# Mutations at the interface of an antibody Fv and a GIY-YIG domain protein

The starting design is an antibody Fv that sits across loops of a GIY-YIG catalytic domain-containing protein from Eubacteriales and reaches the adjoining strands and helices. All structures and binding changes described here are computational predictions, not experimental observations.

Target sequence: MKDKKSKKALRAQYEERTITGGVYVIRNTQSGQILLESTTDLTGSRNRFDFARKTGAGVNLKLQRDWSHLGGDQFEFEVLETLDKSETQTGEAFAEDLEVLEEFWQEKLKDAYFY

Starting design: VH: EVQLQQSGPELVQPGASVKISCKTSGYNFEFFTMHWVKQSHGKSLEWIGGIWPLLGKTSYKQSFKDKATLTVDKSSSTAYMELNSLTSEDSAVYYCATGGYQYWGQGTLVTVSA VL: DILLTQSPAILSVSPGERVSFSCRASQSVRSGLHWFQQRINGSPRLLIEYASDLVSGIPSRFSGSGSGTDFTLTINSVESEDIADYYCQQASGLPLTFGSGTKLEIK

Predicted starting complex, target first:
């Protein structure tokens, strides 16, 4: 009992301080058209998408035309790959790693239907 | 030229399954949602569901969730719809469509014998 | 489910006449409404997307208008090749839904 409680508390503390970025798409579910982006704060980017979906506010400029036609319910946030920041890494180096990861995904998806 | 070539007509017994193919060419199959649509004789069109081939993400109309299964084979640029537990109510023409509904297959007639 | 009501069920017109097709949604679909033509024994053909955007390769005699719940497809001068069924389809809400159709007949 005590060991399970301590392990859960340690995991929660670790997860709170871990900085997770990633590469994601916002996908128009009707067409398959995607907006591909990277972020140093994947939770923050997902939260901004969820807010735009619920309220219509803060919709990414590239999506606004289709969003105005269809509404936010026709869009989904899909994570392609995550990257945790190492403790020894600067924020600038982390951002550079994510730009490289985004370039990798842009090349992998070069024939996709982009916004 | 974008082409969606569907498999030929099916005459099947009640309770059977059928798997309809939609072979595509002339566009990047992986990156466009493939939709499936039912049209019963003399009736309007009914959306069944869609699949995004890149990640295999599917969505279904609730009434088709236990009836239809959408899959893809990326290597052959072919989408599939399997219909199970067929009844006479499943007799219809079935279409595949992609590119924001700009491109349609020729339709596949499924007839479930009484 | 969003119900699309098309009226009338049948339009009968002479060549060269202007004709309009009505589609009414049971709730707002914004401008996420598309129009299709289906000739006998043919597949649906997309004419208008997003209420008013003419699809490449579709004759300019076709046009669309409306937003929210009330939409209109117009053929400004009907030709004999326009004999078909016409459907509206909404893409704003899940599940996607189609109207019941309007049959165009040429006198």
């Amino acid at each position: 009992m005590k060991d399970k409680k301590s392990k859960k508390a340690l995991r929660a503390q670790y997860e709170e301080r871990t900085i997770t970025g990633g590469v994601y798409v916002i996908r128009n579910t009707q067409s398959g058209q995607i907006l591909l982006e990277s972020t140093t704060d994947l939770t923050g980017s997902r939260n901004r998408f969820d807010f735009a979906r619920k309220t219509g506010a803060g919709v990414n400029l590239k999506l606004q035309r289709d969003w105005s036609h269809l509404g936010g319910d026709q869009f989904e946030f899909e994570v392609l790959e995550t990257l945790d920041k190492s403790e020894t890494q600067t924020g600038e180096a982390f951002a550079e790693d994510l730009e490289v990861l985004e370039e990798f995904w842009q090349e992998k998806l070069k024939d996709a239907y982009f916004y | 030229e974008v082409q969606l070539q569907q498999s030929g007509p099916e005459l099947v017994q009640p309770g059977a399954s059928v798997k309809i193919s939609c072979k595509t060419s002339g566009y990047n199959f992986e990156f466009f949602t493939m939709h499936w649509v039912k049209q019963s004789h003399g009736k309007s069109l009914e959306w069944i569901g869609g699949i995004w081939p890149l990640l295999g993400k599917t969505s279904y109309k609730q009434s088709f969730k236990d009836k239809a299964t959408l899959t893809v084979d990326k290597s052959s640029s072919t989408a599939y719809m399997e219909l199970n537990s067929l009844t006479s109510e499943d007799s219809a023409v079935y279409y595949c469509a992609t590119g924001g509904y700009q491109y349609w297959g020729q339709g596949t007639l499924v007839t479930v014998s009484a | 489910d969003i119900l699309l009501t098309q009226s009338p069920a049948i339009l009968s017109v002479s060549p060269g006449e202007r004709v309009s097709f009505s589609c009414r949604a049971s709730q707002s679909v914004r401008s996420g409404l598309h129009w299709f033509q289906q000739r006998i024994n043919g597949s649906p053909r997309l004419l208008i997307e997003y209420a008013s955007d003419l699809v490449s390769g579709i004759p300019s005699r076709f046009s669309g208008s409306g937003s929210g719940t009330d939409f209109t497809l117009t053929i400004n001068s009907v030709e004999s090749e326009d004999i078909a069924d016409y459907y509206c389809q909404q893409a704003s809400g899940l599940p996607l839904t189609f109207g019941s159709g309007t049959k165009l007949e040429i006198k």

Numbering is sequential along each chain. Binder residues are marked VH or VL, and unmarked residues belong to the target. VH Thr33 and VH His35 hydrogen-bond to the target backbone between Thr29 and Gly32, while VH Phe31, VH Phe32 and VH Leu54 cover a patch running from Leu109 to Tyr113. VH Trp52 lies against Arg27 and Ile34, and VH Lys57 forms a salt bridge with Glu78. The VL loops mainly meet Gln30 and the stretch from His69 to Gln74.

1. Should the binder carry VH Tyr101 to Ser and VL Tyr50 to Gln, its predicted affinity falls sharply. In the starting design, VH Tyr101 grazes Gln30 and VL Tyr50 rests against His69 and Leu70. The variant cannot be placed reliably on the target. Loss of aromatic surface may be responsible, but neither mutation can be singled out.

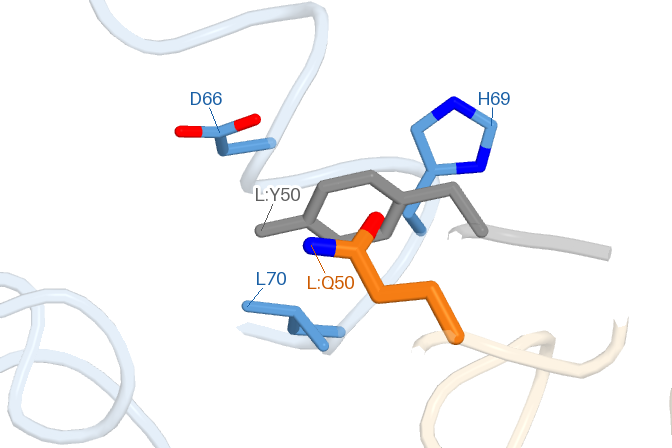
VL Tyr50 to Gln is shown with the old side chain in gray, the new one in orange, and target Asp66, His69 and Leu70 in blue. Throughout, dashed lines are the polar contacts of just the one model drawn; the text follows the consensus of the predictions, so the two can differ.

2. Following VH Asn28 to His and VL Tyr50 to Arg, predicted binding is reduced. VH His28 touches Asp111 without the former hydrogen bond to its backbone, and VL Arg50 makes no lasting contact where tyrosine covered His69 and Leu70. VH Thr33 and VH His35 also lose bonds to the target backbone, although VH Thr33 gains one to Arg27. A flexible, charged side chain may be a poor substitute for the ring.

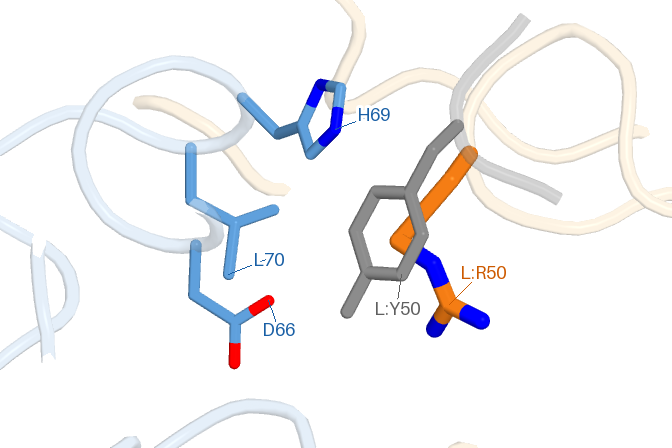
VL Tyr50 to Arg is shown beside target Asp66, His69 and Leu70.

3. VH Thr33 to Leu is expected to lower affinity. This CDR-H1 threonine hydrogen-bonds to the backbone of Thr29 and Gly32, and its main chain pairs with that of Ser31. No dependable arrangement emerges for leucine, whose longer side chain may not fit so close to the target backbone.

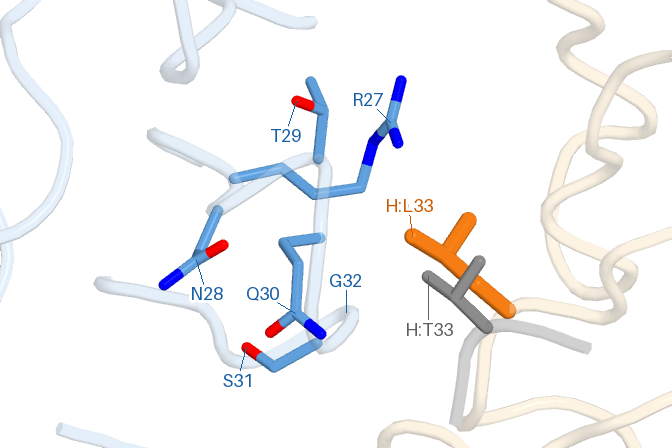
VH Thr33 to Leu is shown against target residues Arg27 through Gly32.

4. With VH His35 to Leu, predicted affinity stays near that of the running best, and the mutation is not retained. Histidine lies against Gln30 and bonds to its backbone, whereas leucine has no stable contact. VH Thr33 exchanges its backbone bonds for one to Arg27, and VH Gly100 gains a main-chain bond to Gln30, a rearrangement that may compensate.

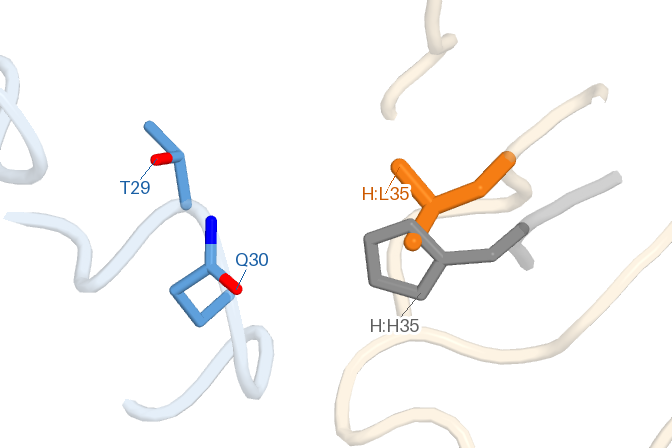
VH His35 to Leu is shown beside target Thr29 and Gln30.

5. If the binder carries VH Phe32 to Ile and VL Arg30 to Ser, its computed affinity drops steeply. The phenylalanine rests on Tyr113, and the arginine extends over His69, Leu70 and Gly71. The variant's position is uncertain. Reducing both side chains plausibly weakens separate parts of the interface at once.

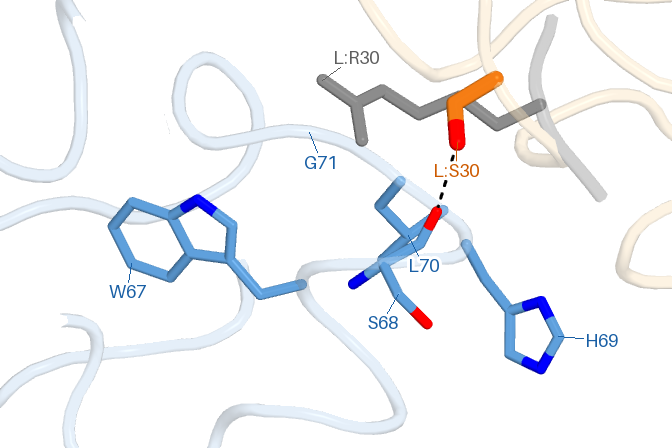
VL Arg30 to Ser is shown against target residues Trp67 through Gly71.

6. After VH Thr33 to Ile and VH Trp52 to Phe, modelled binding is weaker. VH Ile33 touches Thr29 but makes none of the threonine's hydrogen bonds, and the smaller ring of VH Phe52 keeps Arg27 while losing Ile34. Either loss could contribute.

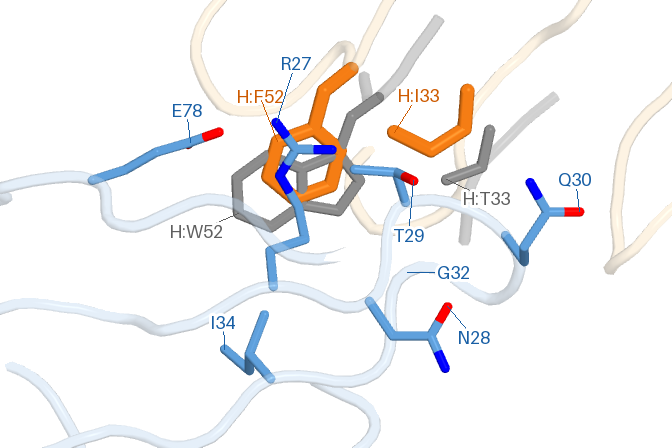
VH Thr33 to Ile and VH Trp52 to Phe are shown with target residues including Arg27, Thr29, Gly32 and Ile34.

7. VL Ser92 to Asn is expected to reduce affinity. Both residues touch Leu70 from CDR-L3, but only serine hydrogen-bonds to its backbone, which suggests that the short hydroxyl suits this distance better than an amide. Across the interface, VH Thr33 and VH His35 also lose bonds to the target backbone.

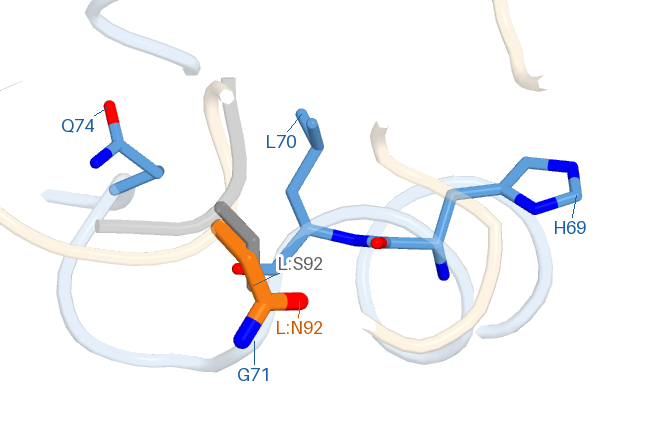
VL Ser92 to Asn is shown beside target His69, Leu70, Gly71 and Gln74.

8. For VL Ser31 to Ile, predicted affinity is diminished relative to the running best. This CDR-L1 serine sits against His69, with both a main-chain pairing and a further hydrogen bond. The variant yields no trustworthy placement, but a bulky, nonpolar side chain probably fits badly in so close and polar a contact.

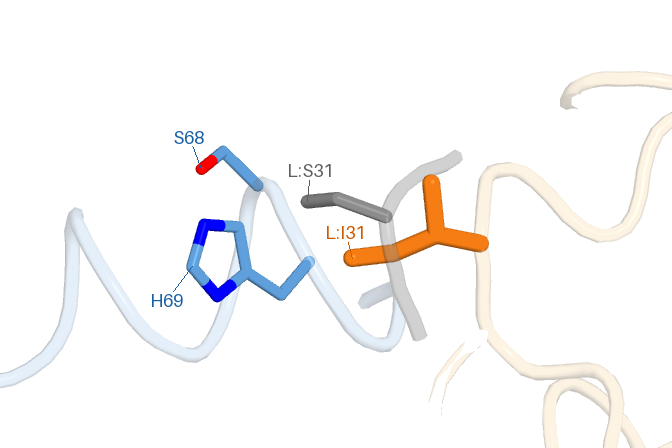
VL Ser31 to Ile is shown beside target Ser68 and His69.

9. Should the binder carry VH Asn28 to Tyr, its predicted affinity holds about steady. Tyrosine still lies against Asp111 but gives up the hydrogen bond to its backbone, so that bond appears dispensable or replaceable by ring contact. The starting design remains the running best.

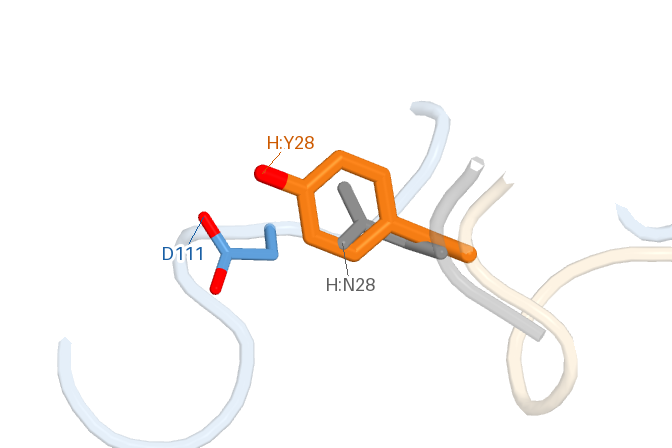
VH Asn28 to Tyr is shown beside target Asp111.

10. Following VL Leu94 to Asn, predicted binding is enhanced. Where leucine merely rests against Gln74, asparagine hydrogen-bonds to it and to the backbone of Asp73. Matching this polar loop with an amide apparently outweighs the loss of the VL Asp53 salt bridge to Arg65 and the VL Ala91 backbone bond to Gln74. The mutation is carried forward.

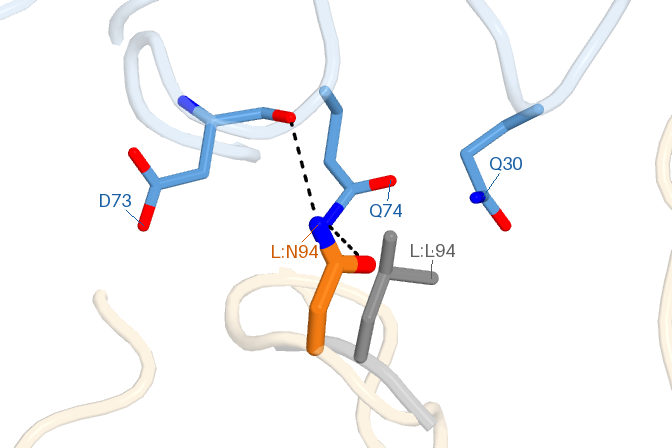
VL Leu94 to Asn is shown beside target Gln30, Asp73 and Gln74.

11. VL Ala91 to Leu with VL Leu96 to Val is expected to raise affinity. VL Leu91 keeps the contact with Gln30 and restores the main-chain bond to Gln74, while the shorter VL Val96 largely withdraws from Gln30. Redistributing bulk within CDR-L3 may seat the loop better, although the separate contributions are unknown. Both mutations join the running best.

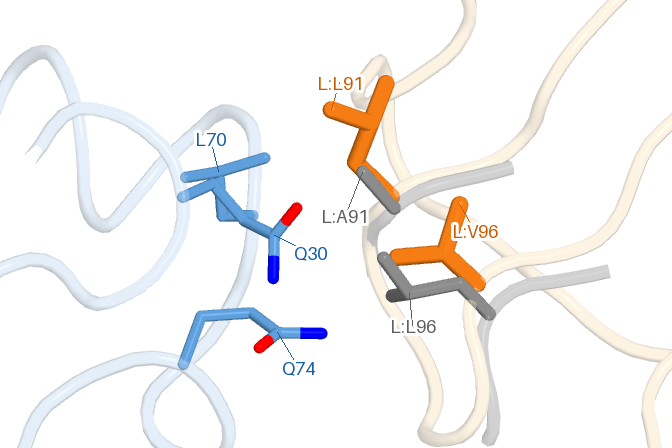
VL Ala91 to Leu and VL Leu96 to Val are shown with target Gln30, Leu70 and Gln74.

12. With VL Gly32 to Thr, computed affinity falls far below that of the running best. Glycine pairs its main chain with that of His69, and the threonine variant has no well-defined position on the target. A branched side chain may block this close approach or disfavor the backbone conformation it requires.

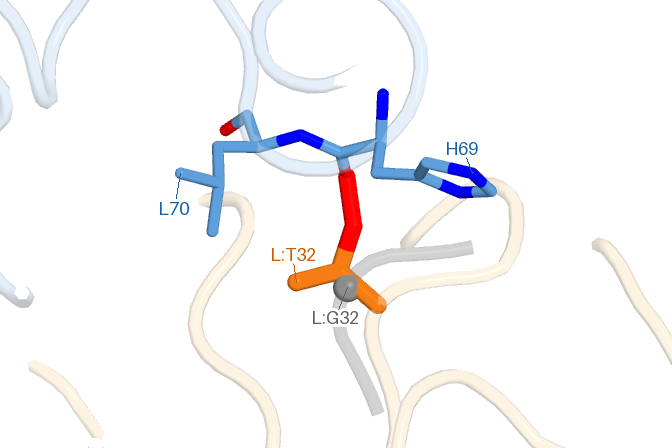
VL Gly32 to Thr is shown beside target His69 and Leu70.

13. If the binder carries VH Leu54 to Phe, its predicted affinity rises. In the running best, this CDR-H2 leucine touches Leu109 and Ala112. Phenylalanine concentrates on Leu109, which VH Phe31 now contacts as well, so the gain may reflect better burial of that hydrophobic helix residue. The mutation is kept.

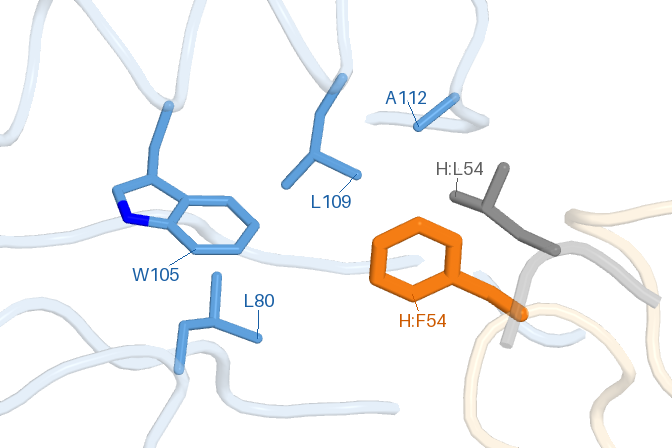
VH Leu54 to Phe is shown among target Leu80, Trp105, Leu109 and Ala112.

14. After VH Asn28 to Phe and VH Thr33 to Val, modelled binding is essentially unaltered. VH Phe28 replaces the hydrogen bond to the Asp111 backbone with packing. VH Val33 loses the bonds to Thr29 and Gly32, but keeps the main-chain pairing with Ser31 and lies against Gln30 and Ser31. Because valine resembles threonine in shape, size may matter more here than the hydroxyl. Neither mutation is retained.

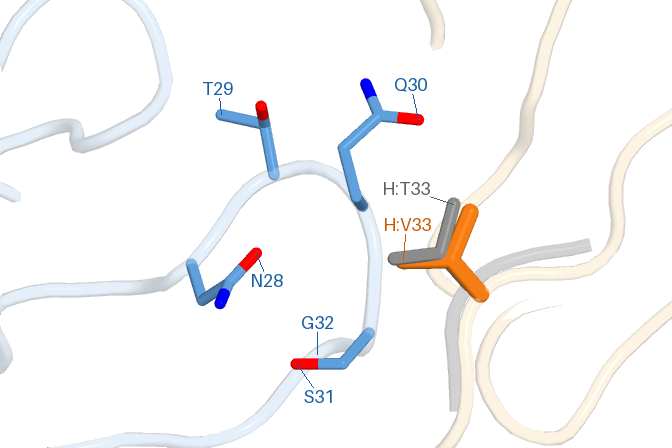
VH Thr33 to Val is shown against target residues Asn28 through Gly32.

15. VH Gly100 to Phe with VL Arg30 to His is expected to leave affinity roughly intact. Glycine scarcely reaches Gln30, whereas the new CDR-H3 ring covers Gln30 and Ser31. Conversely, histidine only brushes the His69 to Gly71 stretch that arginine covers, and VL Tyr50 gains a hydrogen bond to Asp66. Gains and losses may cancel, and the running best stands.

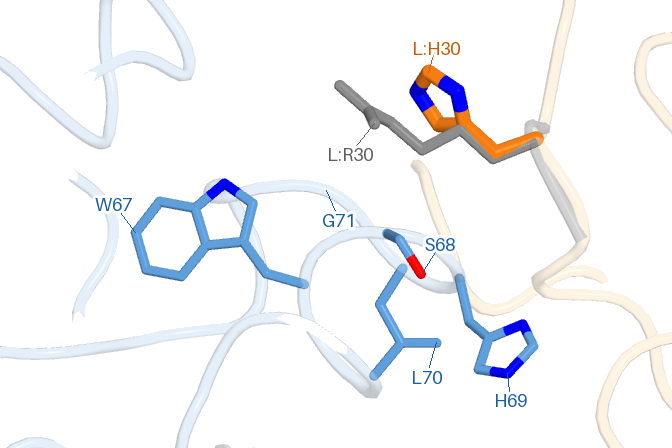
VL Arg30 to His is shown against target residues Trp67 through Gly71.

16. For VL Arg30 to Asn with VL Leu91 to Gly, predicted affinity is lower than in the running best. Asparagine only skims the surface that arginine occupies, and glycine keeps the main-chain bond to Gln74 but loses the contact with Gln30. Both mutations remove packing without evident compensation, so either may be responsible.

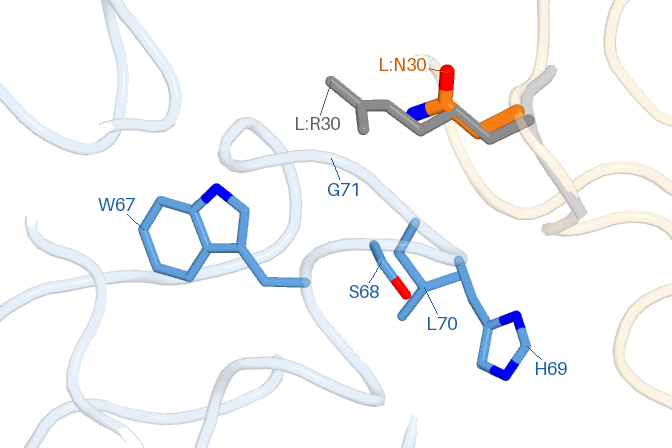
VL Arg30 to Asn is shown against target residues Trp67 through Gly71.

17. Should the binder carry VL Leu91 to Asn, its computed affinity changes little. Asparagine preserves the packing against Gln30 and the main-chain bond to Gln74, and adds a hydrogen bond to Gln30. That bond may only repay the cost of removing water from the amide. Leucine stays in the running best.

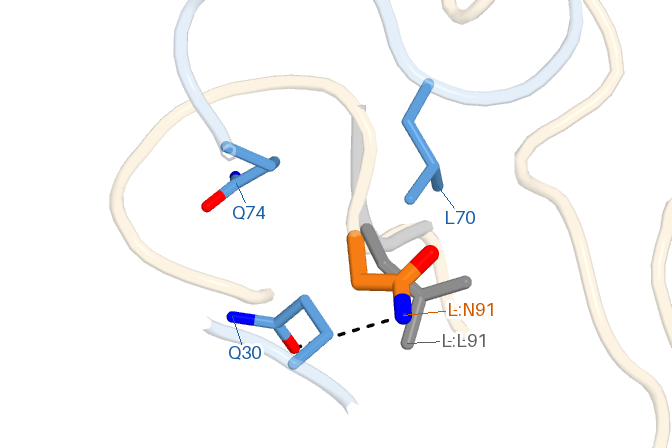
VL Leu91 to Asn is shown beside target Gln30, Leu70 and Gln74.

18. Following VH Gly100 to Ser and VL Tyr50 to Ser, predicted binding is about the same, and neither mutation is adopted. VH Ser100, like glycine, makes only glancing contact near Gln30. VL Ser50 keeps His69 but loses Leu70, which suggests that the aromatic ring is not essential in this setting.

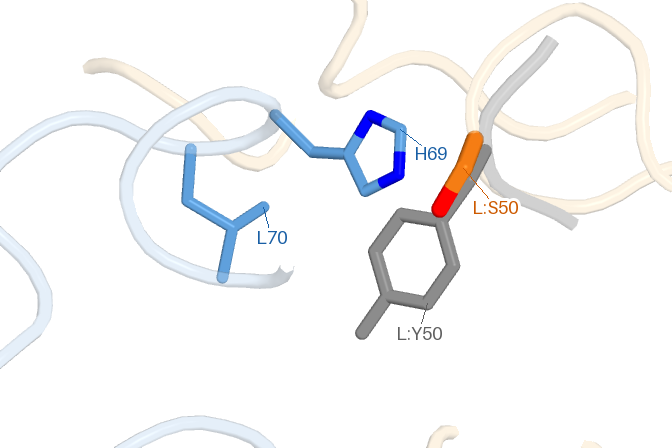
VL Tyr50 to Ser is shown beside target His69 and Leu70.

The best design overall combines VH Leu54 to Phe, VL Ala91 to Leu, VL Leu94 to Asn and VL Leu96 to Val. It is predicted to bind far better than the starting design, and its interface is modelled with confidence.

Final design: VH: EVQLQQSGPELVQPGASVKISCKTSGYNFEFFTMHWVKQSHGKSLEWIGGIWPFLGKTSYKQSFKDKATLTVDKSSSTAYMELNSLTSEDSAVYYCATGGYQYWGQGTLVTVSA VL: DILLTQSPAILSVSPGERVSFSCRASQSVRSGLHWFQQRINGSPRLLIEYASDLVSGIPSRFSGSGSGTDFTLTINSVESEDIADYYCQQLSGNPVTFGSGTKLEIK

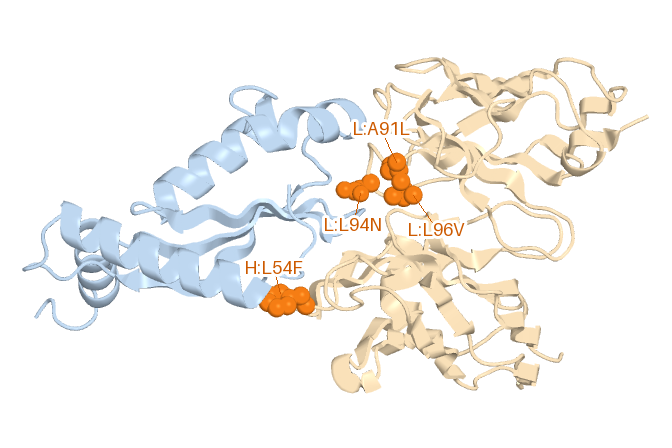
The final complex is shown with the target in pale blue, the binder in pale orange, and the side chains that differ from the start as orange spheres.

The predictions favor small residues where the binder approaches the target backbone: VL Ser31 and VL Gly32 against His69, VL Ser92 against Leu70, and a threonine-sized residue at VH 33. They also favor an amide at VL 94 for Asp73 and Gln74, an aromatic ring at VH 54 for Leu109, and a medium side chain, leucine or asparagine, at VL 91 for Gln30, tested alongside VL Val96.

VH Phe32, VH Trp52, VH Tyr101 and VL Arg30 are reasonable to preserve, although each is mutated only together with another residue. VH Phe31 and VH Lys57 contribute contacts but remain untested. VH 28 and VH 35 tolerate some substitution, as do VH 100 and VL 50 in certain pairs. The changes to avoid, on these predictions, are added bulk at the closely fitted small residues, especially VL Gly32, and the removal of packing at several sites with nothing to replace it.